The starting design is an 85-residue helical minibinder that sits against strands and loops of deoxyuridine 5'-triphosphate nucleotidohydrolase from Halalkalicoccus. All structures and outcomes here are computed, and none has been checked by experiment.

Target: MYRDGAYVSEHVRPTTHAQIQPNGVDLTLDAIFEPLEPGRITRNDTEIGKRQRVASAELDRKVPETYYLEPGGYVVRYDEVVEIPEGHVGFVYPRSSLMRNGCMLDTAVWDAGYEGRGEGLLEVHHDIELERGARIAQLVFAEADHEGTYEGTYQGENYETPRD

Starting design: SSEDAKDRKIIKELYEESRKYAKNDEEKLKIRIEIIKYARKIGSDRDTVYIYMKIVIDHPGNKDVIEDLARQIKDARERVLAASQ

Modelled complex:
């Protein structure tokens, strides 16, 4: 059973009223990274390659800083801290405005017990402008059985990363 | 108009060409200036402002070029800002 947006919002911080949807909570854009070096995934270990934060700029002092992206693959970091409660699994889907502009936002499965400011893969197939703070995704929770809780590498990730 | 369609095809080709020069900032800048020229000719404020901002971000040392472009595109920039509410 998928949970309603009010329930999901109890596990997402910060959350504004505009982010709460009938079946989930919108996530907002904090930062964008491009991979610089190969990563390495073996049968036993994972190494994330070096990456670089994509630069942003303000068109005007009254407009939020904006990312101006050429086609390519990027890693995005969401602004919100998400906690996946026990008995649930999380999924993140792109908002339709990304797809209508030639982009896709991919996610891994978010296991019960995960807590952090998560990341996703942004596929850009045509040039696009994305304001920092824009709602780019929607988080949904499904009730699910699980054995154990998240004990992975990314637990608590990005808690103390500066938001500028 | 058929002139606008021709110029939009040229803009698309120039976008693709600019990406080929990842290590040649001078050539990339020249191509981006050409994109602005064609975008302004057909009244595409979105292309004009988008490429101007790419120039500001990727070519920050070319201050005279940036200042000259800012004057040229002032009206396009104002229209984009007004359209964003």

The binder's third helix lays Val49, Tyr50, Met53, Lys54 and Ile57 across a surface that includes target Ala57, Leu59 and Tyr68. Binder arginines 19, 32, 46 and 77 pair with surrounding acidic residues. Each variant edits the template, the best binder so far, and is compared with it.

Problem: Binder Arg19 in helix 1 touches target Glu70 and Pro71 and pairs with Asp127, while binder Arg77 in helix 4 holds target Leu59 and Asp60. What happens with glutamate in place of both?

Solution: Predicted binding is much weaker, and no reliable pose emerges. Negative charges probably repel the target's acidic residues, though neither edit can be blamed alone.

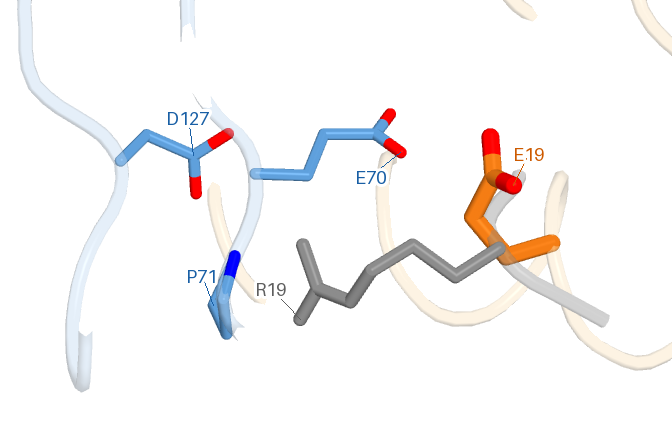
Glutamate (orange) in place of Arg19 (gray), laid onto the template's pose, with target Glu70, Pro71 and Asp127 in blue. Throughout, dashed lines are the polar contacts of just the one model drawn; some don't hold up in repeat predictions, and the text doesn't count them.

Problem: Binder Met53 in helix 3 rests against target Ala57, Leu59 and Tyr68. How does leucine fare in its place?

Solution: The modelled interaction gets far weaker, leaving the binder's placement uncertain. Branched leucine may fit poorly where the longer, flexible methionine lies.

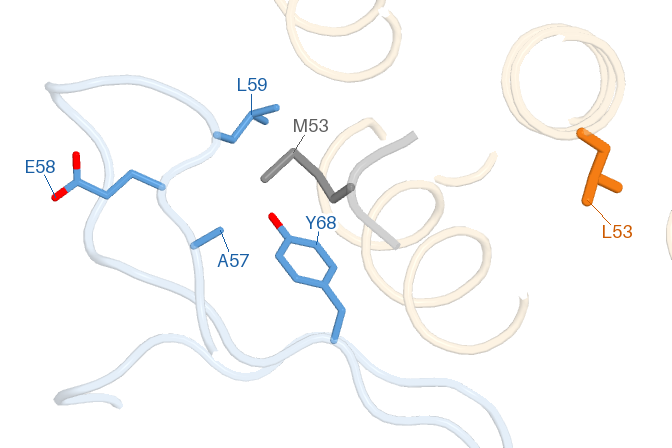
Leucine in place of Met53, overlaid on the template's pose beside target Ala57, Leu59 and Tyr68.

Problem: Binder Tyr50 in helix 3 contacts target Tyr68, Asp127 and Glu129, and hydrogen-bonds to Asp127 and the Leu69 backbone. What does phenylalanine do in its place?

Solution: Predicted binding is stronger, and this variant becomes the template. The ring now lies against target Tyr68, Leu69, Glu70, Asp127, Ile128 and Glu129. Binder Arg19 lets go of target Glu70 and Asp127, and binder Ile57 leaves target Tyr68. Removing the hydroxyl apparently allows packing that is worth more than the hydrogen bonds.

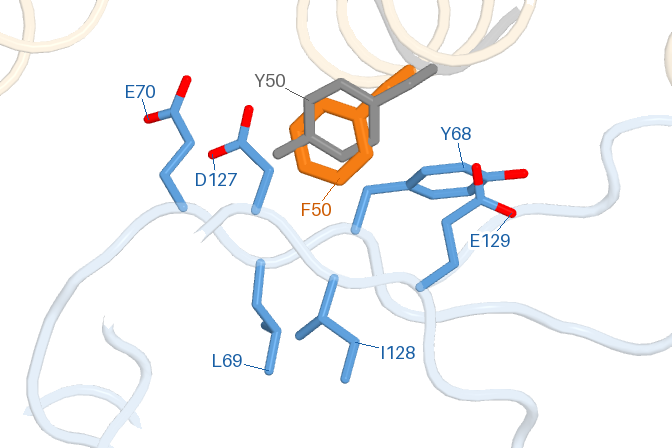
Phenylalanine in place of Tyr50, with target Tyr68 to Glu70 and Asp127 to Glu129.

Problem: Binder Arg19 now touches target Pro71, and binder Arg32 in helix 2 forms a salt bridge with target Glu70. What about tryptophan in place of Arg19 and lysine in place of Arg32?

Solution: Together they make the modelled interaction much weaker, with no dependable pose. The bulky ring or lysine's shorter reach could be responsible.

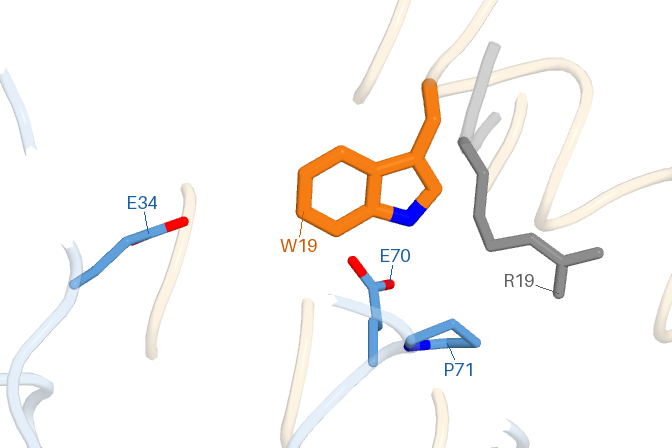
Tryptophan in place of Arg19, laid onto the template's pose near target Glu34, Glu70 and Pro71.

Problem: Binder Leu81 in helix 4 leans on target Leu59 and Asp60. What changes with isoleucine in its place?

Solution: The modelled interaction gets stronger, so Ile81 joins Phe50 in the template. It keeps the old contacts and adds target Val63, suggesting that branching nearer the backbone suits this loop's hydrophobic surface.

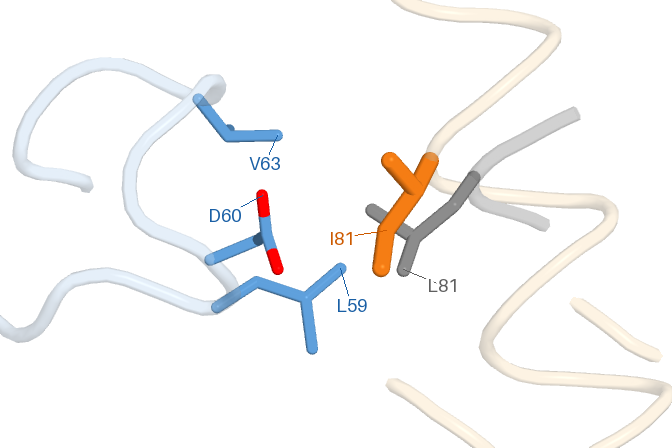
Isoleucine in place of Leu81, with target Leu59, Asp60 and Val63.

Problem: Binder Arg32 pairs with target Glu70. Binder Arg77 pairs with target Asp60, touches Leu59 and hydrogen-bonds to its backbone. What follows from lysine in place of Arg32 and serine in place of Arg77?

Solution: Predicted binding is far weaker. Lys32 only grazes target Glu70, and Ser77 hardly reaches target Leu59. Binder Tyr15 takes over from Phe50 against target Glu70. The lost salt bridges are a likely cause, but their separate costs are unknown.

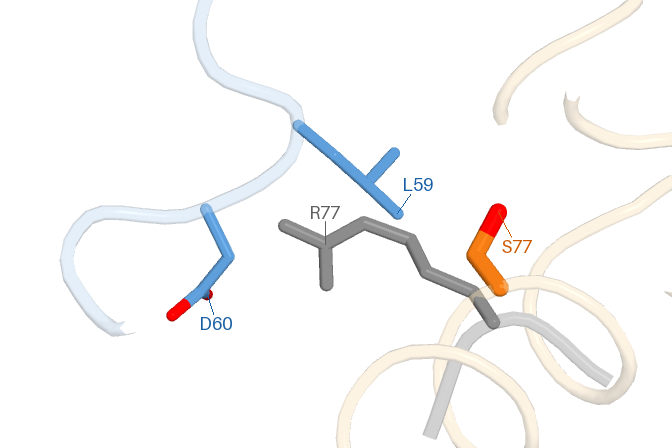
Serine in place of Arg77, with target Leu59 and Asp60.

Problem: Binder Ile57 in helix 3 sits against target Ala57. How does asparagine do in its place?

Solution: The modelled interaction gets much weaker. Asn57 meets target Ala55 instead, binder Ile81 loses target Val63, and binder Arg19 gains a hydrogen bond to the target's Pro71 backbone. A polar amide is probably poor cover for alanine's methyl group.

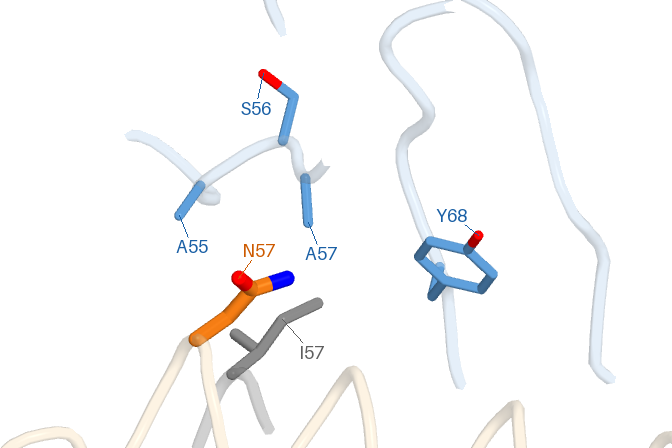
Asparagine in place of Ile57, with target Ala55, Ser56, Ala57 and Tyr68.

Problem: Binder Arg19 touches target Pro71, and the binder's terminal Gln85 touches target Lys62. What comes of proline in place of Arg19 and glutamate in place of Gln85?

Solution: Predicted binding is much weaker, and the binder cannot be placed with confidence. Proline may disrupt helix 1, although its effect cannot be separated from the glutamate's.

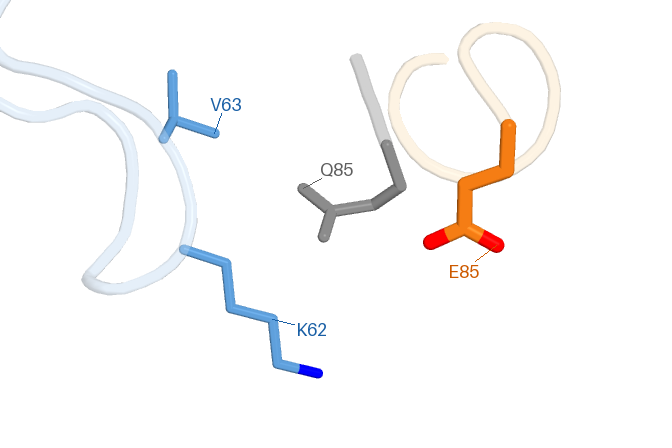
Glutamate in place of Gln85, overlaid on the template's pose near target Lys62 and Val63.

Problem: In the binder's first helix, Asp7 has no lasting target contact and Tyr15 just brushes target Asp127. What about asparagine in place of Asp7 and threonine in place of Tyr15?

Solution: The modelled interaction gets stronger, and both edits enter the template. Neither new residue keeps hold of the target, but binder Arg19 leaves target Pro71 to form salt bridges with Glu70 and Asp127. Binder Arg77 stops packing against target Leu59. The smaller threonine may give Arg19 room, though neither edit is tested alone.

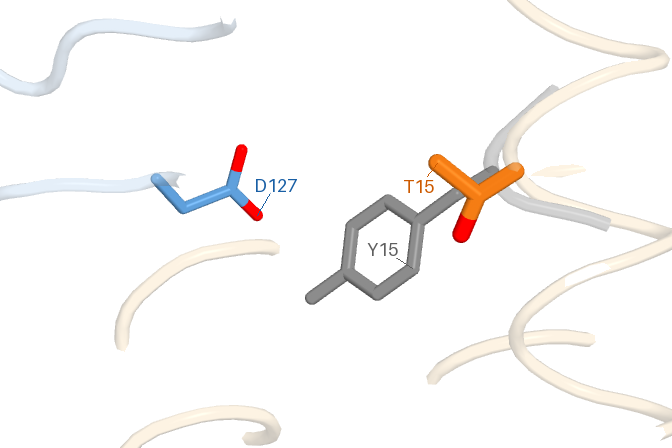
Threonine in place of Tyr15, with target Asp127.

Problem: Binder Arg19 now bridges target Glu70 and Asp127. What does lysine do in its place?

Solution: Predicted binding is weaker. Lys19 hydrogen-bonds to the target's Pro71 backbone instead, and binder Asp47 comes close to the like charge of target Asp127. Arginine's broad charged tip seems better able to span the acidic pair.

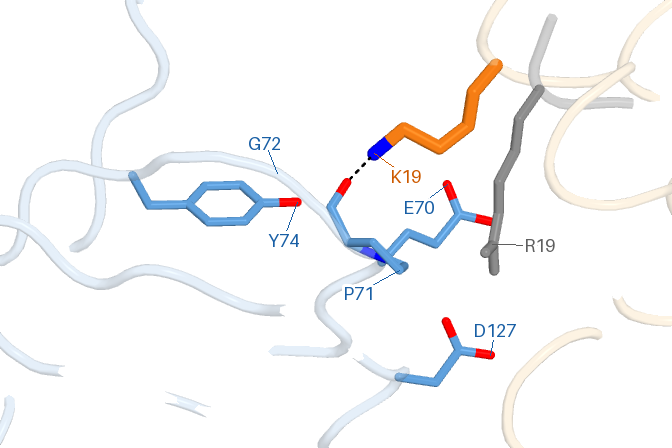
Lysine in place of Arg19, with target Glu70, Pro71 and Asp127.

Problem: Binder Phe50 covers target Tyr68 to Glu70 and Asp127 to Glu129. How does leucine fare in its place?

Solution: The result is a far weaker modelled interaction. Leu50 retains only target Tyr68, Asp127 and Ile128. Binder Arg19 loses its salt bridges and, along with Thr15, contacts target Pro71. Leucine probably lacks the flat surface needed to cover this patch.

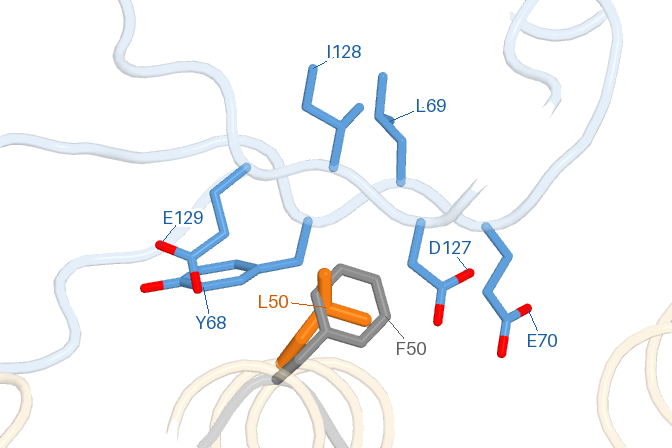
Leucine in place of Phe50, with target Tyr68 to Glu70 and Asp127 to Glu129.

Problem: Binder Lys54 in helix 3 lies along target Tyr68 and Glu70 and hydrogen-bonds to the Tyr68 backbone. What happens with tyrosine in its place?

Solution: Predicted binding is much weaker. Tyr54 touches the same residues but hydrogen-bonds to Glu70 instead. Binder Phe50 loses target Glu70, while binder Arg19 adds target Pro71. Giving up the backbone bond and a positive charge on this acidic surface likely outweighs the gains.

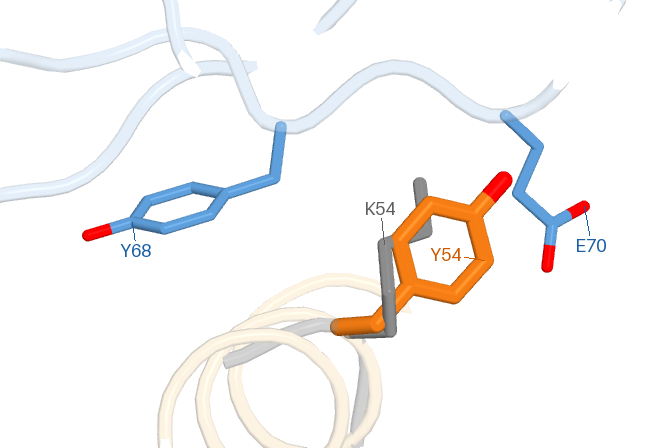
Tyrosine in place of Lys54, with target Tyr68 and Glu70.

Problem: The target patch under binder Phe50 includes acidic Glu70, Asp127 and Glu129. What about arginine in place of Phe50?

Solution: The modelled interaction gets far weaker. Arg50 pairs with target Asp127 but packs only against Tyr68 and Glu129. Binder Lys54 trades its backbone bond for salt bridges to target Glu70 and Asp127, which binder Arg19 loses. The added charge seems to reshuffle pairings at the expense of packing.

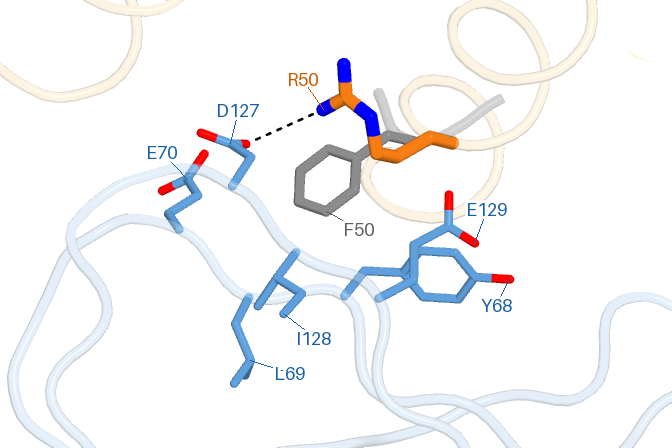
Arginine in place of Phe50, with target Tyr68 to Glu70 and Asp127 to Glu129.

Problem: Binder Val49 in helix 3 touches target Leu59. What does tryptophan do in its place?

Solution: Predicted binding is weaker. Trp49 keeps target Leu59 and hydrogen-bonds to Tyr68. Despite added contacts from binder Ile57 and Ile81, binder Met53 loses target Ala57 and Leu59, and binder Phe50 loses target Glu129. The large ring probably crowds its neighbours.

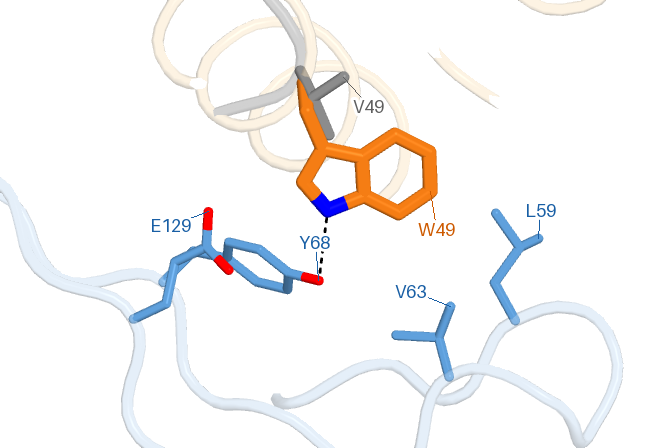
Tryptophan in place of Val49, with target Leu59, Val63, Tyr68 and Glu129.

Problem: Binder Arg19 pairs with target Glu70 and Asp127. How does histidine fare in its place?

Solution: The modelled interaction gets weaker. His19 only hydrogen-bonds to the target's Pro71 backbone. Shorter and mostly neutral, it presumably cannot sustain the salt bridges.

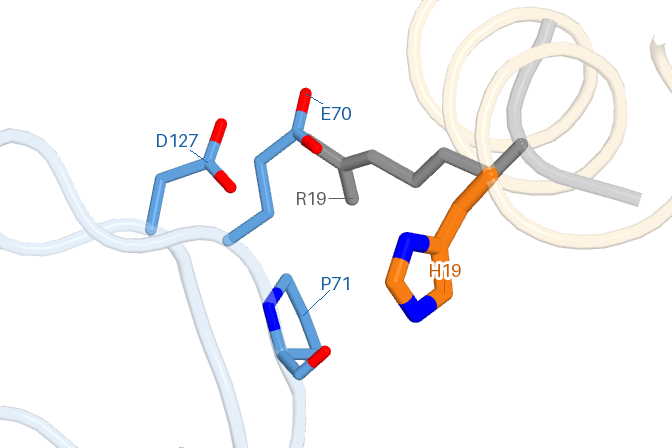
Histidine in place of Arg19, with target Glu70, Pro71 and Asp127.

Problem: Binder Arg71 in helix 4 makes no consistent contact with the target. What follows from lysine in its place?

Solution: Predicted binding is about the same, and the template stays. Lys71 also has no steady partner on the target, which likely explains the tolerance.

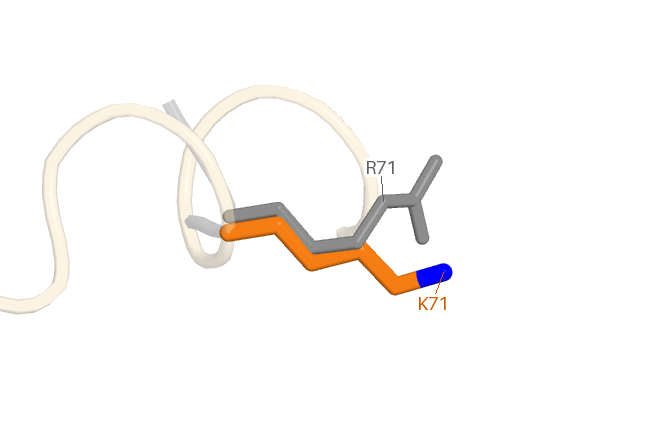
Lysine in place of Arg71, with no target residue close enough to draw.

Problem: Binder Glu67, also in helix 4, lacks a regular target contact. What happens with aspartate in its place?

Solution: The modelled interaction is essentially unchanged, so the edit is not kept. Asp67 preserves the charge and does not engage the target, so its length probably matters little.

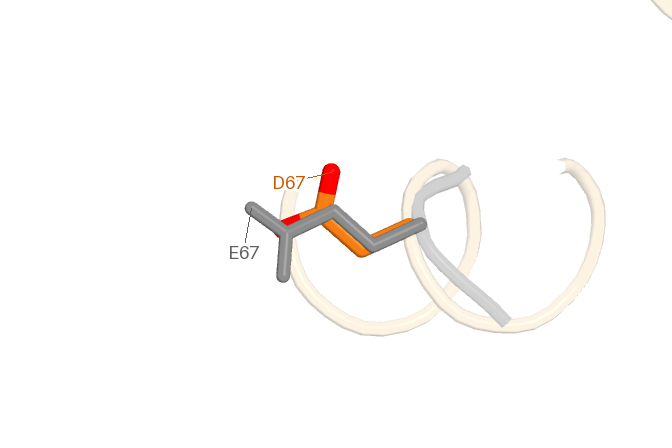
Aspartate in place of Glu67, with no target residue near enough to show.

Problem: Binder Glu78 in helix 4 has no persistent contact with the target. What does aspartate do in its place?

Solution: Predicted binding holds roughly level, and the template stands. Asp78 gains no steady contact. Binder Arg77 picks up target Leu59 and Asp60, and binder Gln85 meets target Lys62, but the contacts do not explain why this brings no benefit.

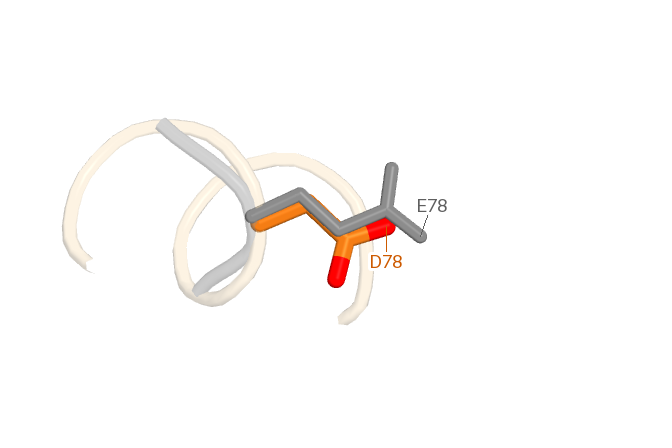
Aspartate in place of Glu78, with no target residue in drawing range.

The best design carries Asn7, Thr15, Phe50 and Ile81. Its predicted binding is much stronger than the starting design's, and its interface is modelled with confidence.

Final design: SSEDAKNRKIIKELTEESRKYAKNDEEKLKIRIEIIKYARKIGSDRDTVFIYMKIVIDHPGNKDVIEDLARQIKDARERVIAASQ

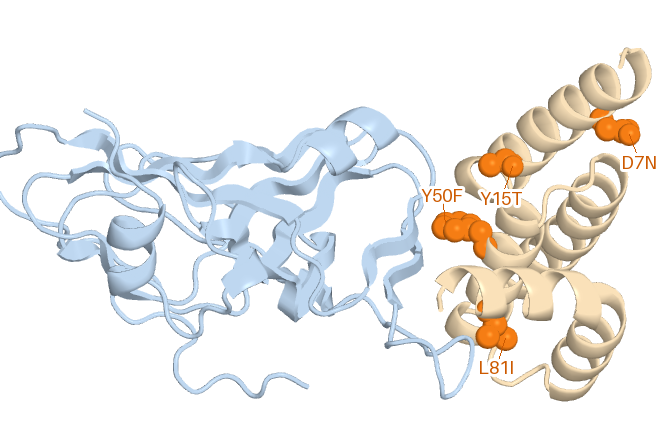
The final complex, with the target pale blue, the binder pale orange and side chains that differ from the start as orange spheres.

The predictions favor a hydrophobic centre on the binder's third helix. Position 50 does best with phenylalanine over the target's Tyr68 and Ile128 region, ahead of tyrosine, leucine or arginine. Compact Val49, flexible Met53 and nonpolar Ile57 cover target Ala57 and Leu59, while binder Lys54 bonds to the target's Tyr68 backbone. On the binder's fourth helix, Val80 meets target Leu59 and Ile81 extends the packing to target Val63.

Around that centre, the predictions favor binder arginines facing the target's acids: Arg19 between Glu70 and Asp127, Arg32 at Glu70, and Arg46, never edited here, at Glu129. The case for binder Arg32 and Arg77 rests on combined edits, and Arg77 has no steady contact in the final model. Edits to avoid are those that replace Arg19, add bulk at 49, put leucine at 53, swap Lys54 for a ring, or make position 57 polar.